Side-chain changes in a minibinder against a Thermoproteota nucleotidyltransferase domain

The starting design is a 91-residue minibinder that lays its third and fourth helices against a mostly helical patch of its target, a polymerase beta nucleotidyltransferase domain-containing protein from Thermoproteota. All structures and binding outcomes here are computed, not measured.

Target sequence: MDKGIYDCFRSIASKYGLRYLVVYGSHAGGYAGPHSDYDVAVKAGRNLSLVERGLILSMLEKCAGRRVDLLVIDDWNPIAVWEALSNGDLIYYCGRECLNEYYEDLAKAIDEVADLEPLIKLFRREMHYALTRSGGKNF

Starting design: MGRRGRRRRRRRILRKKAILKTRVVIEKVEDGKEEEAINKNLDKLEKFLRENDFDDVLLYVEVVKQHVGKDEESPELIIVLLKRIIKRLEQ

Structure prediction before any mutation:
């Protein structure tokens, strides 16, 4: 854990009035290489303009001294939100309401991904059957 | 009639068992039990859910397991997620 970088991220989150900030991916998992990008997810609770997104990204990259991949939770891609919140480090939140929002966003993302899994399983079974039947034809 | 009714009754019983097993984990987290005890009961819950085709709530268990012992806020998150399992099973 890079305490100095995380403190810097917290300062940016506070400055821009973000509701919560999560670091995920390789840095949160402990397998980051020396040049690995930071994966950062933020919840603003409002529509962030393109300019605001660029400023936040620029400030986070200044904190980290390297590239940051910024996910804006508000855009709501349930697979991306599930990936970011499931095993990421929640390093900033603006009090009890924002913490509860983080819990509810994670639960909502889990529900939405779980609702998709029956369709994914059906697709994988159909692909498996097709590959099994055609596997002997690779001559 | 009979075959379909027996399947629905068996499914209802399994759902109640899943809820009870989930509540056991909640109680251990609330009681401040060691991570080993919590993980042991999560493994039992996961096995039961997988064996009985409760795949839609397995994602909650996977996320819960990632948070055992992680942060000071983790027990609260874990309880929130486990209660969501129960809510989903009651539907």

On binder helix 3, L59, Y60 and V63 gather around target I110. On helix 4, E76, L77 and V80 meet target Y103, while binder R84 and R88 pair with acidic target side chains. Each mutant is made from, and compared with, the current lead, initially the starting design.

Binder Y60 rests against target I110 and D111, hydrogen bonding to D111 and the A107 backbone. Is the binder predicted to bind better with Y60P?

Result: No, far worse. The mutant cannot be placed reliably on the target. Proline lacks the ring and hydroxyl of tyrosine and probably distorts helix 3 as well.

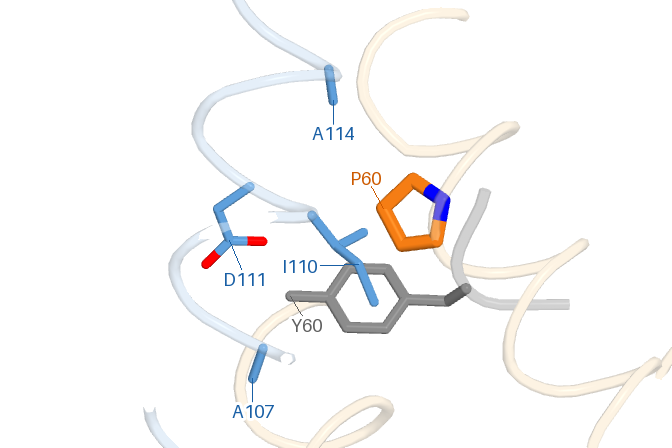
Y60P, with the old side chain gray, the new one orange, and target A107, I110, D111 and A114 blue. Throughout, dashed lines are the polar contacts of just the one model drawn; a bond that most other predictions lack is treated as absent in the text.

Binder V80, in helix 4, touches target Y103. Does V80F represent an improvement in predicted binding?

Result: Yes, a large one, and this mutant becomes the current lead. F80 reaches target E104 and A107 as well as Y103. Binder V63 gains target L106, while binder L81 loses its packing against A107. The broad ring likely covers surface that valine is too short to reach.

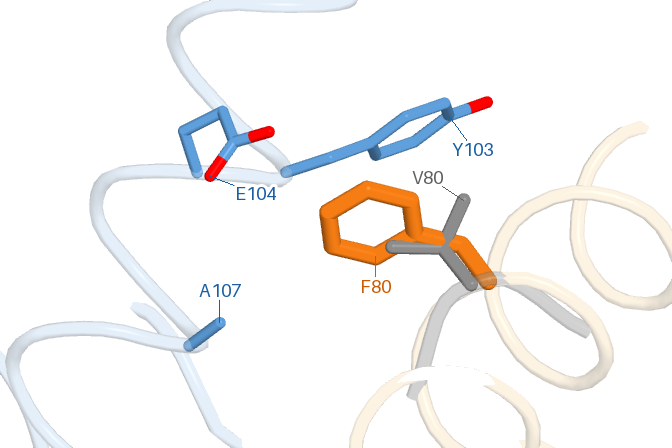
V80F beside target Y103, E104 and A107.

Binder E76, in helix 4, forms a salt bridge with target R96 and both leans on and hydrogen bonds to Y103. What does E76G do to predicted affinity?

Result: Reduces it. Glycine only grazes target Y103, and the missing polar bonds probably account for the drop.

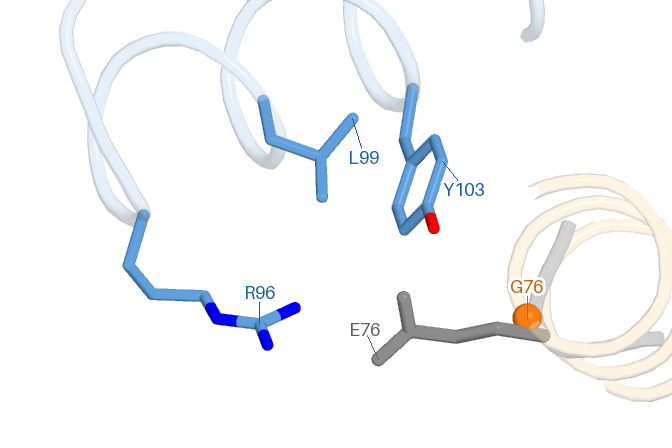
E76G beside target R96, L99 and Y103.

Binder Y60 lies against target A107, I110 and D111, with hydrogen bonds to A107 and D111. In which direction is Y60W expected to shift affinity?

Result: Downward. Tryptophan keeps the packing but neither hydrogen bond, and binder R84 loses its salt bridge to target D111. Aromatic bulk alone seems insufficient here.

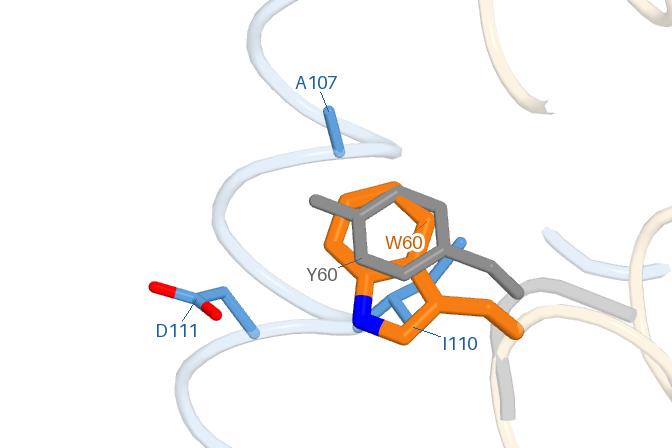
Y60W beside target A107, I110 and D111.

E76L puts a hydrophobic side chain where the binder's glutamate engages target R96 and Y103. Is the mutant predicted to bind better?

Result: No, worse. Leucine scarcely meets target Y103, and binder V63 loses target L106. Since leucine suits helices well, the likelier problem is the lost carboxylate.

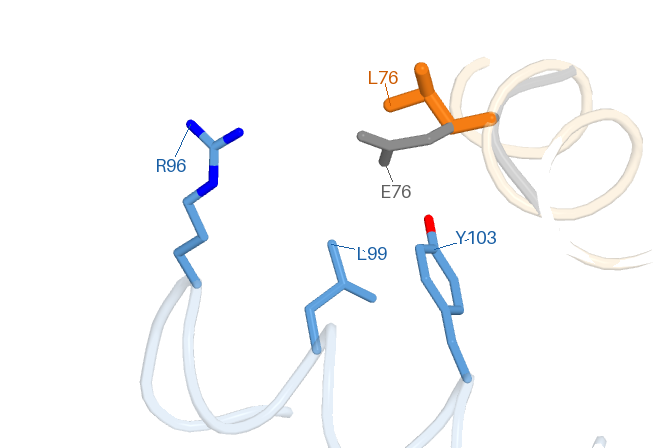
E76L near target R96, L99 and Y103.

Binder L59, in helix 3, contacts target V113 and A114 in the current lead. Does L59E improve modelled binding?

Result: No, it is a large regression. The glutamate sits near target E117, and binder V63 loses target L106. Repulsion between like charges probably compounds the loss of hydrophobic packing.

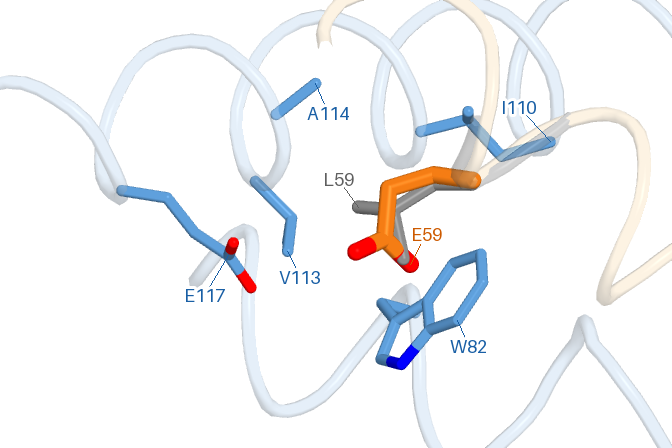
L59E near target W82, I110, V113, A114 and E117.

Binder K70, in the loop between helices 3 and 4, pairs with target D89 and hydrogen bonds to the backbone of N87 and G88. What does K70R do to predicted affinity?

Result: Leaves it about the same, so lysine stays. Arginine makes the same contacts, suggesting that either positive side chain serves.

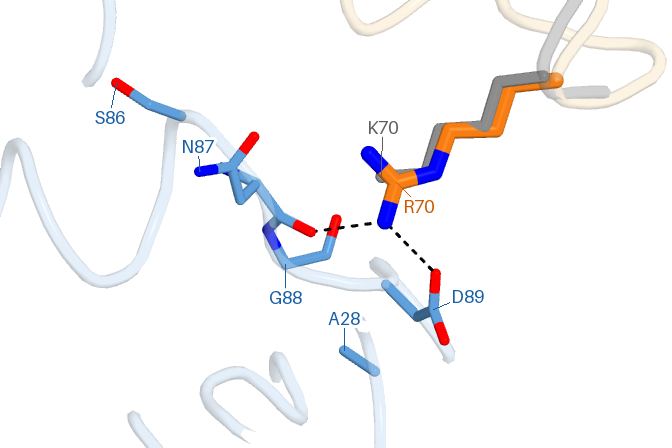
K70R beside target S86, N87, G88 and D89.

E76F replaces the binder glutamate that bonds to target R96 and Y103 with an aromatic ring. Which way is affinity expected to move?

Result: Downward. The ring makes only glancing contact with target Y103, and binder V63 loses target L106. As with glycine and leucine, nothing appears to compensate for the salt bridge and hydrogen bond.

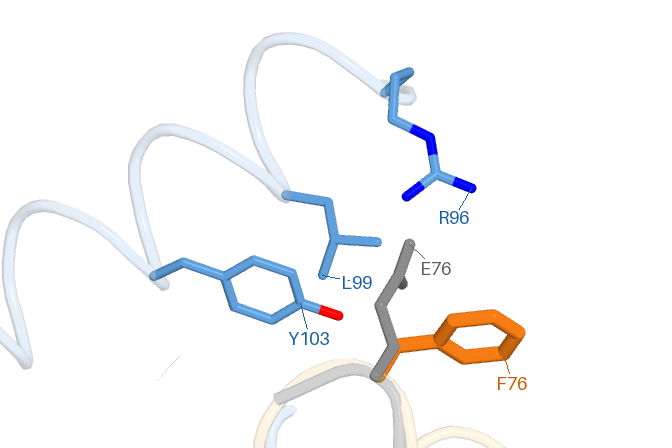
E76F near target R96, L99 and Y103.

Binder R84, in helix 4, forms salt bridges with target E104 and D111 and touches A107. Is R84M an improvement in predicted binding?

Result: No; binding is about the same, and the change is not kept. Methionine retains only the contact with target A107. The salt bridges may add little net benefit, as is common where water competes for the charges.

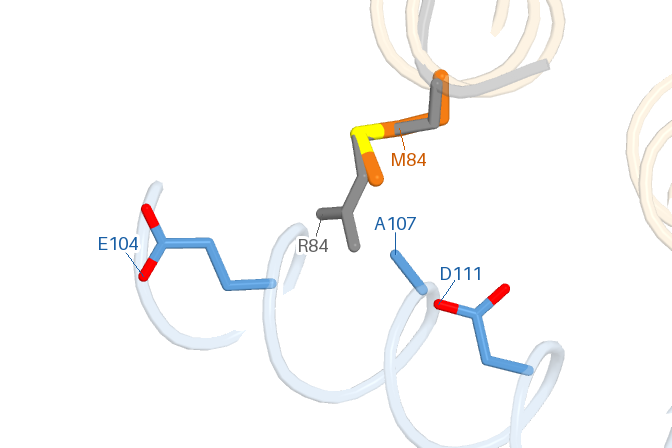
R84M beside target E104, A107 and D111.

Binder L77, in helix 4, nestles against target Y103 and L106. What does L77M do to computed affinity?

Result: Reduces it. Methionine contacts target Y102 and Y103 but not L106, which also loses binder V63 while gaining binder L81. Leucine's branched shape probably fits this hydrophobic patch better than a flexible chain.

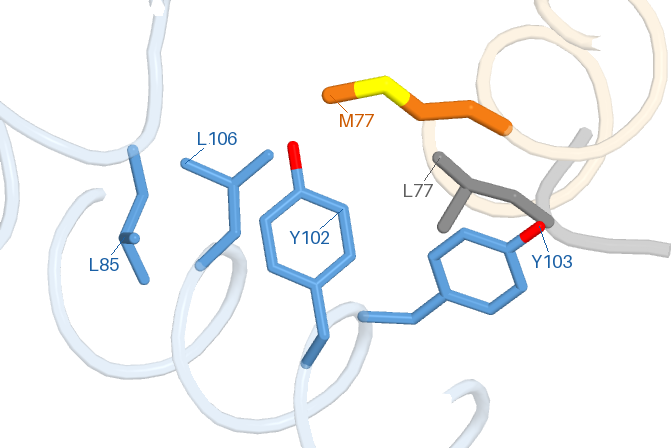
L77M among target L85, Y102, Y103 and L106.

Binder V25, in helix 1, has no consistent contact with the target. In which direction does V25I shift predicted affinity?

Result: Neither to any clear degree, and valine stays. Isoleucine makes no lasting contact either, as expected for a position away from the interface.

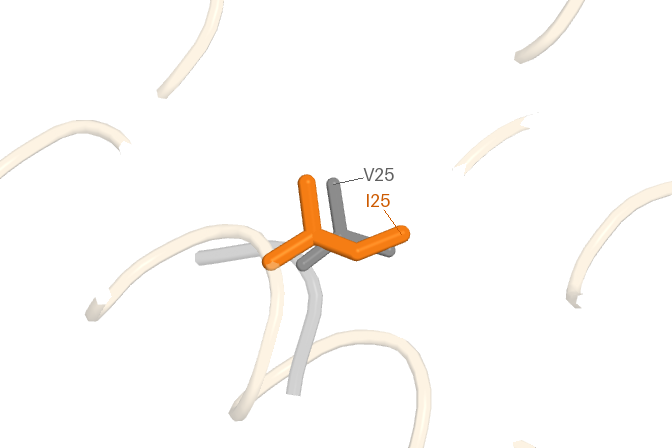
V25I, with no target residue near enough to draw.

Binder L81, in helix 4, only brushes target L106, A107 and I110. Is the binder predicted to bind better with L81I?

Result: No, far worse. Isoleucine still brushes target L106 and I110, so its own contacts hardly explain the drop. However, binder Y60 loses its hydrogen bond and packing with target A107, and binder V63 loses target L106. Branching close to the backbone may disturb how the two binder helices sit together.

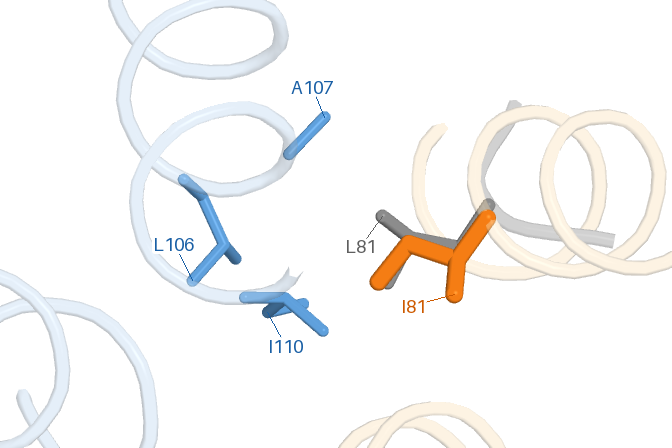
L81I near target L106, A107 and I110.

Binder H67, in helix 3, hydrogen bonds to the backbone of target S86. Does H67F improve modelled binding?

Result: Yes, and V80F+H67F becomes the current lead. Phenylalanine lies against target S86 and L106. This nonpolar contact seems to outweigh losing both the histidine's hydrogen bond and the contacts of binder Q66 and K70 with target N87.

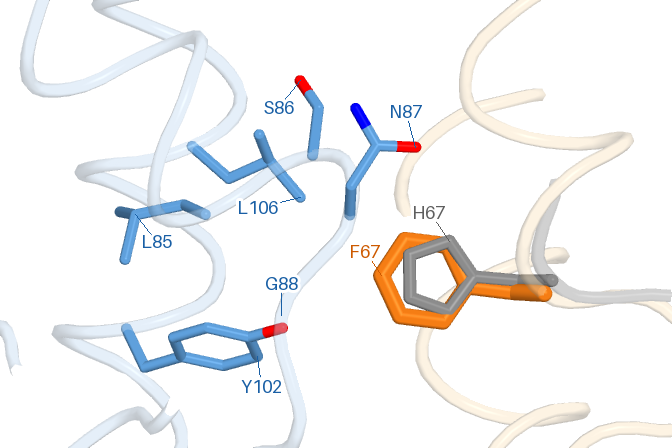
H67F among target L85, S86, N87, G88, Y102 and L106.

Binder F80 covers target Y103 and E104 in the current lead. What does F80M do to predicted affinity?

Result: Reduces it greatly. Methionine holds only target Y103. Binder Y60 loses packing with target A107 and D111, and target Y103 trades its hydrogen bond with binder E76 for a backbone one with binder E73. Like valine, methionine apparently lacks the breadth to seat this part of the interface.

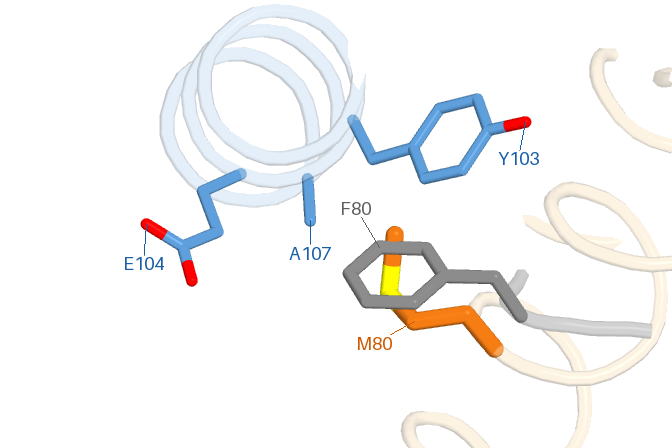
F80M beside target Y103, E104 and A107.

With F67 in place, binder K70 bonds to the backbone of target G88 and pairs with D89. Which way is K70R expected to shift affinity in this setting?

Result: Neither; it is again about the same, and lysine stays. Arginine keeps those contacts and regains the target N87 backbone. Binder F67 loses target L106, and binder R88 gains packing with target D111 but loses its salt bridge to D115. These shifts may cancel out.

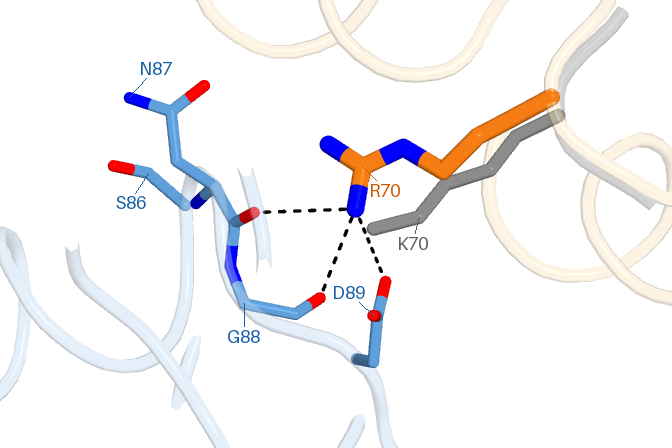
K70R near target S86, N87, G88 and D89.

Binder L77 now sits among target Y102, Y103 and L106. Is the binder predicted to bind better with L77E?

Result: No, far worse. No dependable bound arrangement emerges. Burying a charge in this hydrophobic patch is probably very costly.

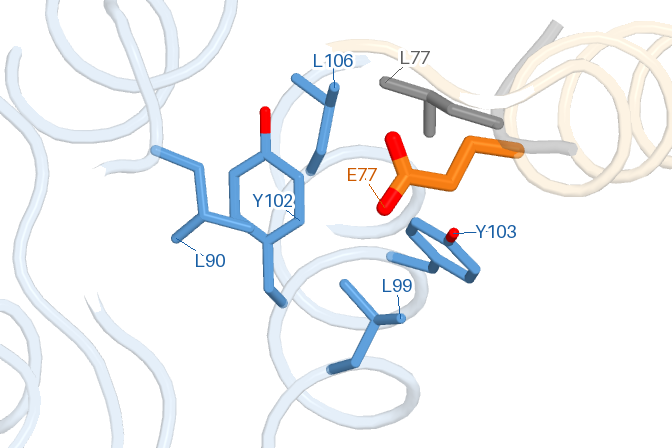
L77E laid onto the earlier design's pose, near target L90, L99, Y102, Y103 and L106.

Binder Y60 still contacts target A107, I110 and D111, hydrogen bonding to D111 and the A107 backbone. Does Y60H represent an improvement in predicted binding?

Result: Yes, and the change joins the current lead. Histidine gives up target A107 but keeps the I110 packing and the D111 hydrogen bond, while binder R88 gains packing against D111. Set beside proline and tryptophan, this suggests that the bond to D111 matters and that a compact ring supplies it more comfortably.

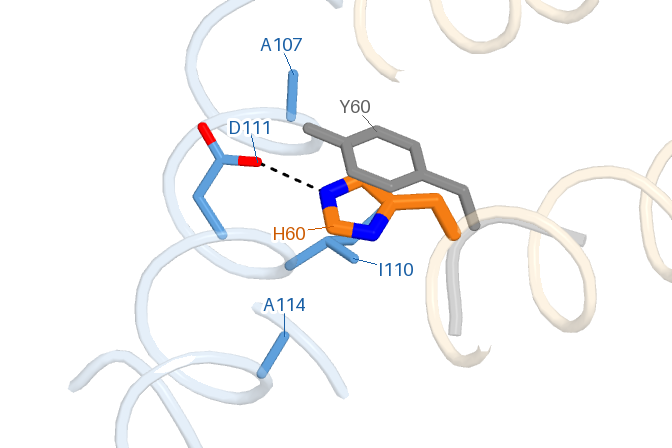
Y60H beside target A107, I110, D111 and A114.

The best design overall is Y60H+H67F+V80F. Its interface is modelled with confidence, and it is predicted to bind far better than the starting design.

Final design: MGRRGRRRRRRRILRKKAILKTRVVIEKVEDGKEEEAINKNLDKLEKFLRENDFDDVLLHVEVVKQFVGKDEESPELIIFLLKRIIKRLEQ

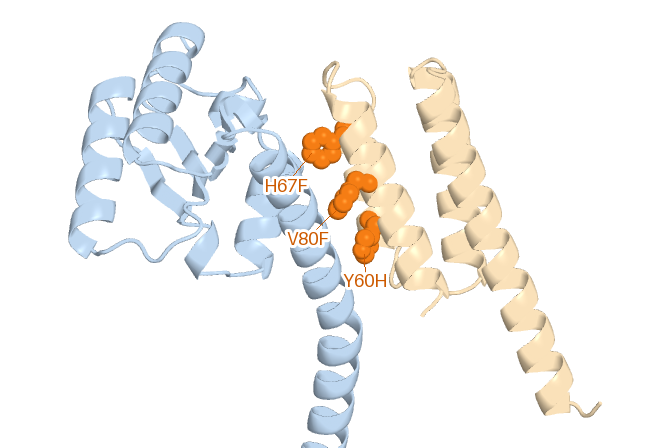
The final complex, with the target pale blue, the binder pale orange and the side chains that differ from the start as orange spheres.

Against this target, the predictions favor a hydrophobic center with well-placed polar partners around it. On binder helix 4, that means a broad aromatic ring at 80 over target Y103, E104 and A107, leucine at 77 against target Y102, Y103 and L106, and glutamate at 76 for target R96 and Y103. Leucine is also preferred at binder position 81, despite its light contact. On helix 3, they favor leucine at 59 by target V113 and A114, a compact ring at 60 that hydrogen bonds to target D111, and phenylalanine at 67 against target S86 and L106.

The binder tolerates lysine or arginine at 70, arginine or methionine at 84, and valine or isoleucine at 25. The predictions argue against negative charge at 59 or 77, proline or tryptophan at 60, glycine or hydrophobic residues at 76, methionine at 77 or 80, and isoleucine at 81.